# Substitutions in a nanobody against a DUF3892 protein

The target was a DUF3892 domain-containing protein, possibly a single domain of it. The site combined hydrophobic strand and helix residues with acidic side chains and adjoining loops.

Target sequence: MEVENMTNRNGNKVPNQFIIIDDDENILFQSYNTIIAKIDGKNGKIFLDANYWDYSKTTGKYRNIFLNESKKETEKKIKSGEYELVDLN

Starting nanobody (VHH): EVQLVESGGGLVQPGGSLRLSCAASGFYFGLFDMSWVRQAPGKGLEWVSYIDNNGGTANYADSVKGRFTISRDNSKNTLYLQMNSLRAEDTASYYCARRVRFMSRPDVWGQGTLVTVSS

Structure prediction before any mutation:
Amino acid sequence: MEVENMTNRNGNKVPNQFIIIDDDENILFQSYNTIIAKIDGKNGKIFLDANYWDYSKTTGKYRNIFLNESKKETEKKIKSGEYELVDLN
Amino acid sequence: EVQLVESGGGLVQPGGSLRLSCAASGFYFGLFDMSWVRQAPGKGLEWVSYIDNNGGTANYADSVKGRFTISRDNSKNTLYLQMNSLRAEDTASYYCARRVRFMSRPDVWGQGTLVTVSS
């Protein structure tokens, strides 16, 4: 398992926003103590935490950076089923 | 099994060209950023080039800028390095490396392919 702070668009480390690579090829975004998103590195499937994926302005900002897309794009993918809402915590 | 396998290395004269390939398997290639890293005989690792997961952004070390072009074909799970105007100092083993976006270093490496530029 490897953990690092997320890097913002200017290349600086961001406190309390973490990127995690677990031993099963999952890539996770954690904001403070809450897992927000999980990507299955083997098949590319994306999961968002049903309760916290859009919890705050800060969570949304760094989720957008992690997913490299806007909130609107994320909402569209949730509606289509491309992203699955699950309990990640 | 996650694997990266480089090919296309060989002996080339100064001023010549080579195209390196890196075949990826065992993971969703289009999720990951990729890099080329080289190691000259008896020297340390030197970063060469980076490309993001979509191929939209590419960066190069100053030593290769303008001569090397990184590219990827996500439909073929393949990363490429086009090397033009080769010089003796480009002689190295070239490694393909997988990066998780925003992580400080690559997490999966290939075995390398040797490029020799002989004067």

Numbering runs sequentially along each chain, without an antibody scheme. Every structure and binding outcome here was computed, not measured.

At the start, the binder's CDR1 lay against target I27, I39 and the G41–G44 stretch. Its CDR3 met target I19, I21, I27 and I65, with polar links to E4 and E25.

## Trial 1: F32Y

Binder F32, in CDR1, rested against target I27 and G41. Predicted affinity went up with F32Y, which became the best design so far. Tyrosine kept the I27 contact and hydrogen-bonded to target E25. Its hydroxyl probably suited this border between hydrophobic and acidic surface.

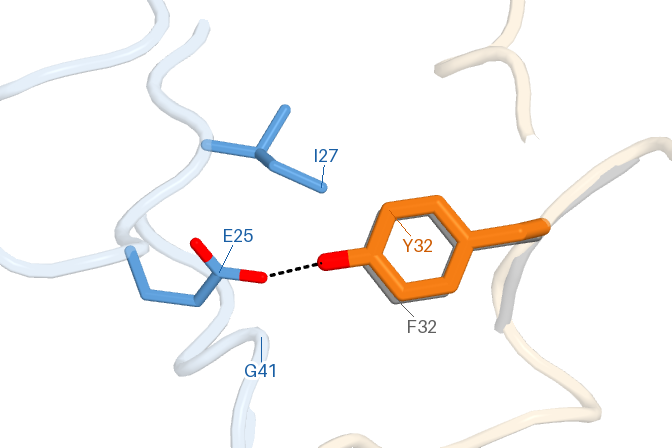
F32Y near target E25, I27 and G41, with the old side chain gray, the new one orange and target residues blue. Each close-up shows one of several predicted models, with close polar atoms joined by dashes; the description keeps to bonds found in a majority of the models.

## Trial 2: F102L/S104K

In CDR3, binder F102 contacted target M6, I19, I65 and F66, while S104 hydrogen-bonded to target E4. With F102L/S104K applied, modelled binding was reduced. Leucine kept those neighbours and added backbone bonding to target T7, but lysine only brushed E4. Binder Y28 also lost its backbone bonds to target G41 and K42. Neither substitution could be blamed alone.

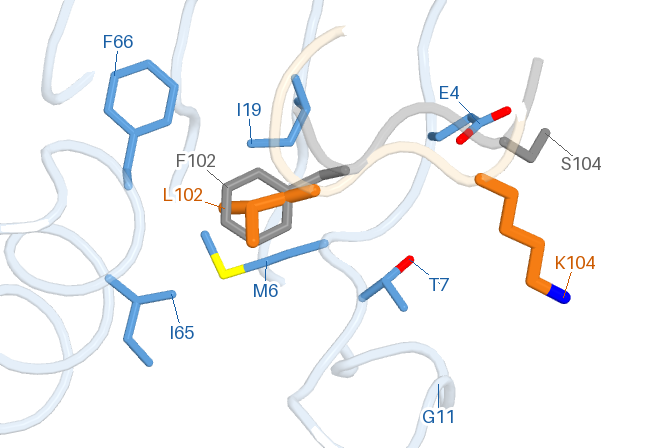
F102L/S104K with target E4, M6, T7, I19, I65 and F66.

## Trial 3: F102V

This trial changed only binder F102, the ring against target M6, I19, I65 and F66. Per the model, F102V probably lowered affinity sharply. Valine reached the same residues and made a backbone bond to target T7, yet binder Y28 and Y32 lost their hydrogen bonds. The shorter side chain may have shifted the binder at CDR1's expense.

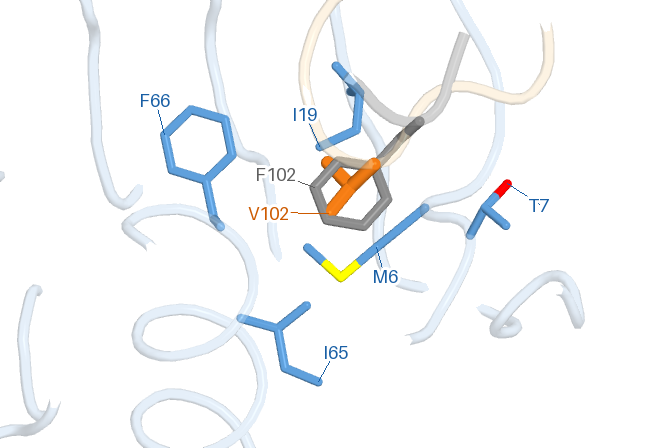
F102V with target M6, T7, I19, I65 and F66.

## Trial 4: S104K/D107N

Binder S104 hydrogen-bonded to target E4, while D107, also in CDR3, had no lasting target contact. Predicted affinity stayed about level, and the pair was not carried forward. Lysine retained the backbone bond to E4, and asparagine grazed target E2 and I21. Serine's side-chain bond and the link from binder Y32 to target E25 both disappeared, suggesting that neither was indispensable here.

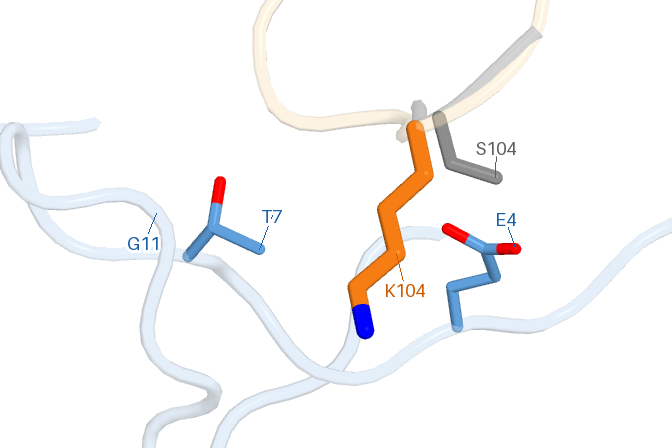
S104K with target E4, T7 and G11.

## Trial 5: Y28H

Binder Y28, in CDR1, made backbone bonds to target G41 and K42 and lay against N43 and G44. With Y28H applied, binding was predicted to be much weaker. Histidine kept only the G44 contact, and binder Y32 and R98 both lost their links to target E25. The smaller, more polar ring probably braced CDR1 less well.

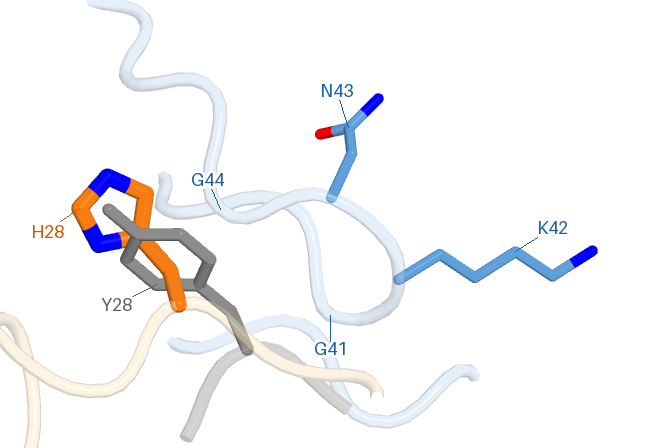
Y28H beside target G41, K42, N43 and G44.

## Trial 6: V100L

Binder V100, in CDR3, touched target I21 and I27. The model indicated that V100L lowered affinity. Leucine held I27 but lost I21, and several CDR1 contacts slipped. Extra hydrophobic bulk was apparently not enough, perhaps because leucine's branching fitted poorly between the isoleucines.

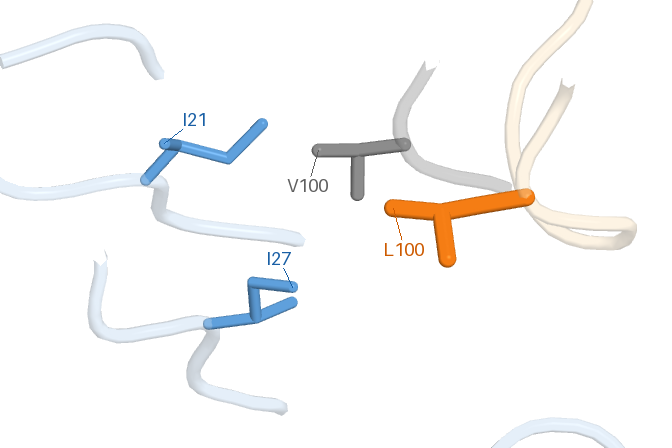
V100L with target I21 and I27.

## Trial 7: R101T/S104D

Binder R101, in CDR3, hydrogen-bonded to the backbone of target I65, and S104 bonded to target E4. Predicted affinity fell steeply, and the complex could not be modelled reliably. Threonine lacks arginine's reach, and aspartate would put negative charge beside E4. Either could have contributed.

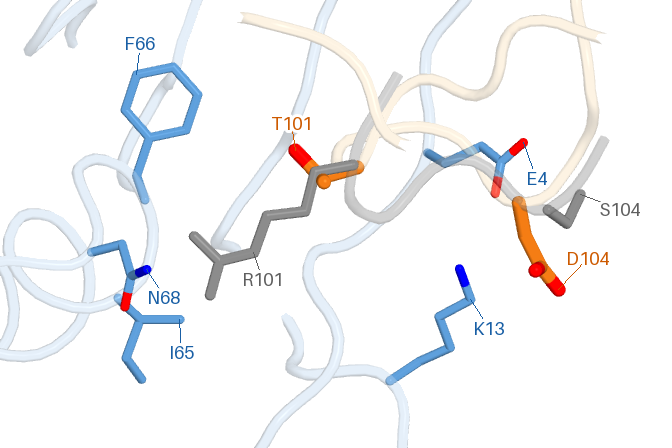
R101T/S104D laid onto the earlier design's pose, near target E4, I65, F66 and N68.

## Trial 8: Y32F/R101Y

Binder Y32 bonded to target E25 and touched I27, while R101 bonded to the target I65 backbone. With Y32F/R101Y applied, expected binding was greatly reduced, and no trustworthy arrangement emerged. Restoring F32 undid the gain of trial 1, and a rigid ring at 101 may have added to the loss by replacing a flexible hydrogen-bond donor.

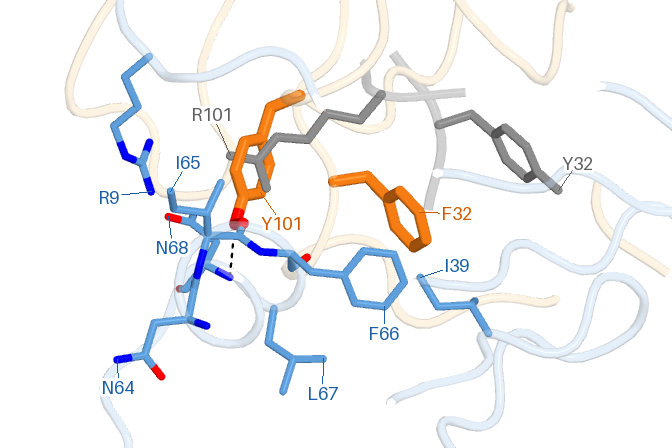
Y32F/R101Y with target I39, N64, I65, F66, L67 and N68.

## Trial 9: V100R

Arginine replaced binder V100, which sat against target I21 and I27. Per the model, V100R probably cut affinity severely. The binder's placement was too uncertain to assign contacts. Burying a charge among isoleucines was likely costly, even with acidic target residues nearby.

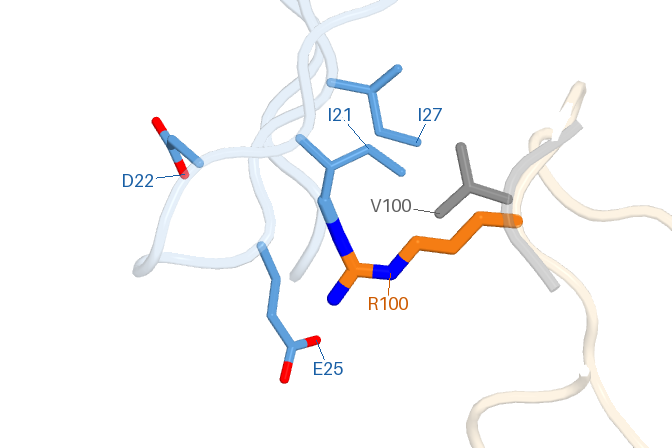
V100R with target I21, D22, E25 and I27.

## Trial 10: F27W

Binder F27, in CDR1, only skimmed target E25, G41 and K42. Predicted affinity dropped a long way with F27W. Tryptophan remained marginal at G41 and K42, and binder Y32 lost its bond to target E25. These small contact changes did not explain so large a decline.

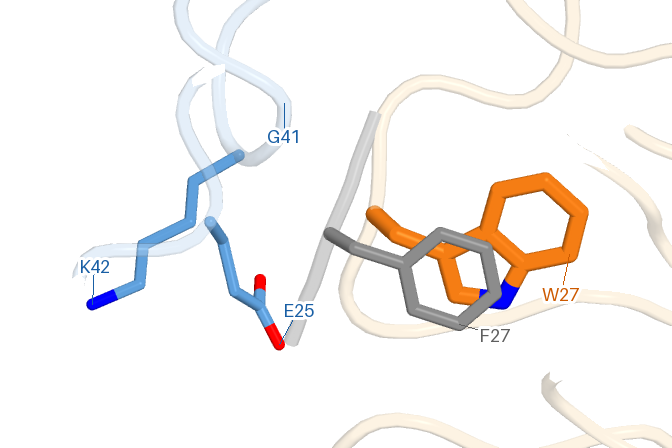
F27W near target E25, G41 and K42.

## Trial 11: V100Y

Tyrosine took the place of binder V100 against target I21 and I27. With V100Y applied, modelled binding was enhanced, and this variant, retaining Y32, became the best design so far. The ring kept both contacts and reached target I19, although binder Y32 left I27. A broad aromatic face probably covered the isoleucines better than valine or leucine had.

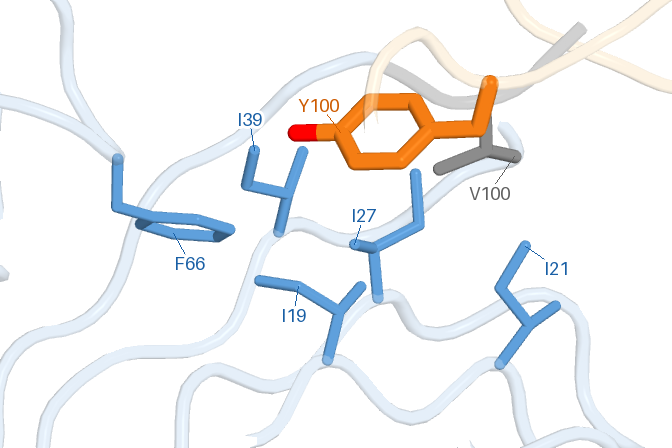
V100Y with target I19, I21, I27, I39 and F66.

## Trial 12: R101L/M103V

Binder R101 now bonded to the backbone of target I65 and F66, and M103, in CDR3, stretched across target E2, E4, I19 and I21. The model pointed to far lower affinity and gave no dependable complex. Leucine's side chain cannot donate hydrogen bonds, and valine lacks methionine's length, but their effects were not separated.

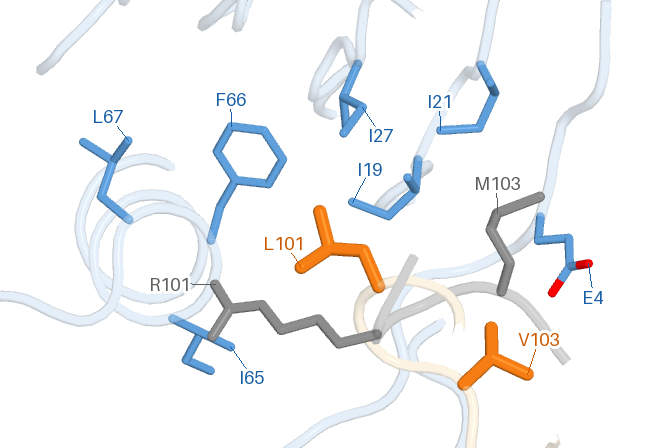
R101L/M103V with target E4, I19, I21, I65 and F66.

## Trial 13: Y28H

With Y100 in place, binder Y28 made a backbone bond to target G41 and contacted N43 and G44. Predicted affinity went far down with Y28H, and the binding geometry was left unresolved. The aromatic ring in CDR3 apparently could not make up for a smaller ring against this part of the target.

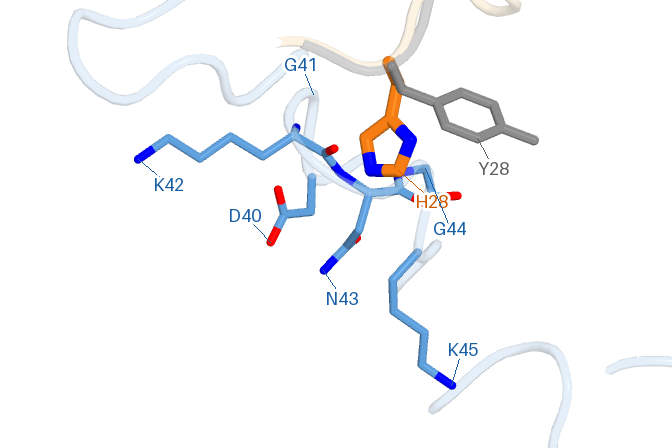
Y28H laid onto the earlier design's pose, beside target G41, K42, N43 and G44.

## Trial 14: Y100D/F102V

Binder Y100 covered target I19, I21 and I27, while F102 met target M6, I19, I65 and F66. With Y100D/F102V applied, computed binding was heavily reduced, without a credible bound structure. The pair removed both rings and brought a charge to hydrophobic surface. F102V had already fared badly alone, so aspartate's share was unknown.

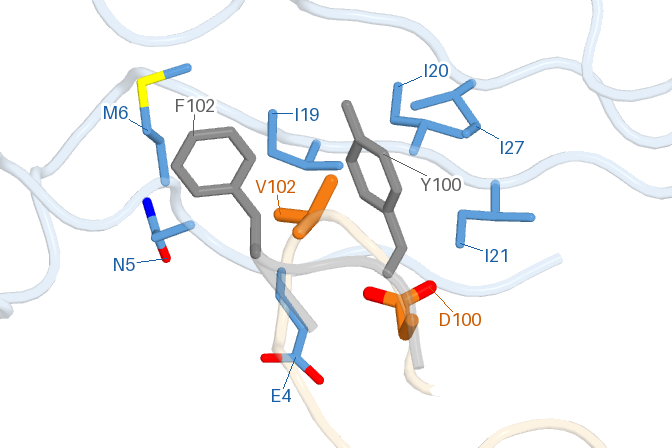
Y100D/F102V laid onto the earlier design's pose, near target M6, I19, I21 and I27.

## Trial 15: Y100W/F102L

Binder Y100 again started against target I19, I21 and I27, and F102 against target M6, I19, I65 and F66. Per the model, Y100W/F102L probably boosted affinity, making it the best design so far. Tryptophan gave up I21 but spanned target I19, I27, I39 and F66, while leucine kept I19 and I65. Binder F27 also settled against target E25. The larger ring may have taken over surface that the smaller leucine vacated, though the gain belonged to the pair.

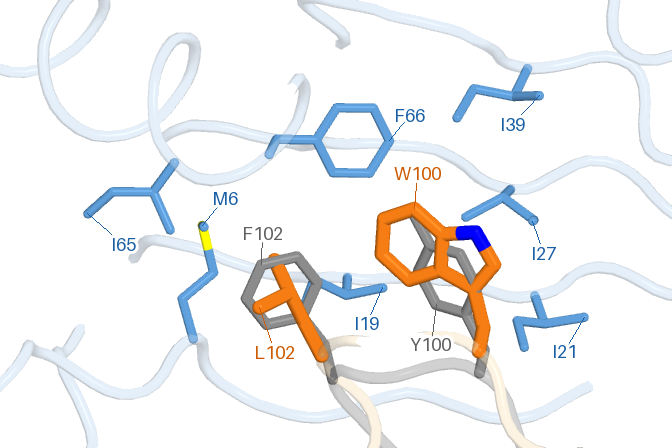
Y100W/F102L with target M6, I19, I21, I27, I39, I65 and F66.

## Trial 16: Y28H

In the W100/L102 design, binder Y28 bonded to the target G41 backbone and lay along K42, N43 and G44. Predicted affinity was markedly lower with Y28H. Histidine preserved the backbone bond but lost G44, and binder F27 and Y32 let go of target E25. As before, tyrosine's ring seemed to help seat CDR1 as a whole.

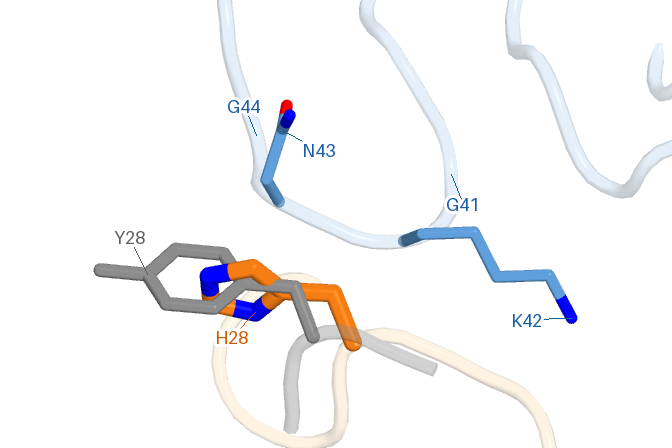
Y28H with target G41, K42, N43 and G44.

## Trial 17: Y28H/Y32R

Binder Y28 lay along target G41–G44, and Y32 hydrogen-bonded to target E25. With Y28H/Y32R applied, binding was predicted to be greatly diminished, and the model found no convincing placement. Arginine could in principle pair with E25, but it did not rescue Y28H, which alone could account for the decline.

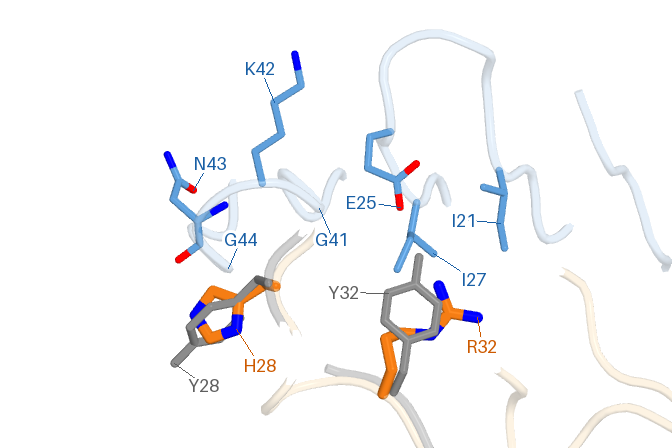
Y28H/Y32R laid onto the earlier design's pose, near target E25, I27 and G41–G44.

## Trial 18: W100V

This substitution restored the original valine in place of binder W100, which spanned target I19, I27, I39 and F66. According to the model, W100V lowered affinity substantially. Valine reached only I21 and I27, and binder Y28 lost its backbone bond to target G41. With L102 unchanged, this isolated tryptophan's advantage over valine, probably its wider hydrophobic coverage.

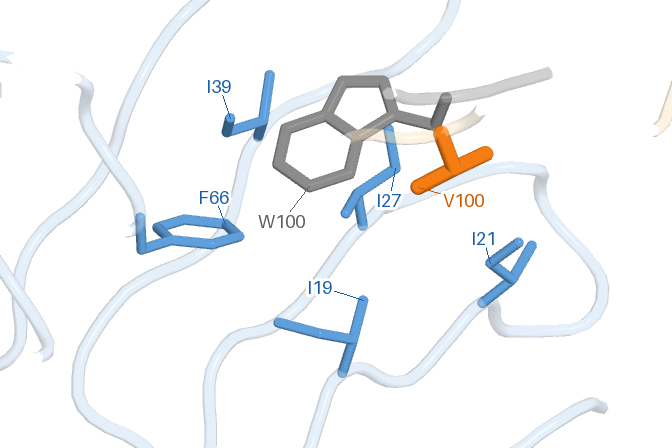
W100V with target I19, I21, I27, I39 and F66.

## The overall best design

The design from trial 15 was the best overall, carrying F32Y/V100W/F102L relative to the start. Its predicted binding was far better than the starting nanobody's, and its interface was modelled with confidence.

Final sequence: EVQLVESGGGLVQPGGSLRLSCAASGFYFGLYDMSWVRQAPGKGLEWVSYIDNNGGTANYADSVKGRFTISRDNSKNTLYLQMNSLRAEDTASYYCARRWRLMSRPDVWGQGTLVTVSS

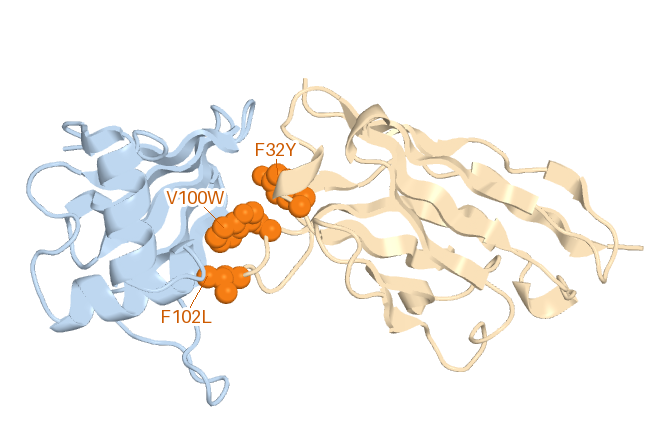
The final complex, with the target pale blue, the binder pale orange and the side chains of F32Y/V100W/F102L as orange spheres.

## What this target wants from a binder

The predictions favored a large aromatic side chain at binder position 100, over the hydrophobic patch around target I19, I27, I39 and F66. They disfavored leucine, valine and charged residues there. Position 102 suited a sizeable hydrophobic residue: phenylalanine, or leucine when paired with W100, but not valine.

In CDR1, they favored Y28 along target G41–G44 and Y32 hydrogen-bonding to target E25, which also formed a salt bridge with binder R98. Histidine at 28 fared poorly in every background tried, and tryptophan at 27 was also disfavored.

The favored designs kept R101 as a long donor to the target I65/F66 backbone and M103 as a flexible contact across target E2, E4, I19 and I21, though both were changed only in pairs. Position 104 bonded to target E4 and appeared to tolerate lysine alongside D107N, whereas aspartate occurred only in a poorly faring pair. Overall, the predictions favored filling the hydrophobic centre with CDR3 while keeping CDR1 seated at its edge.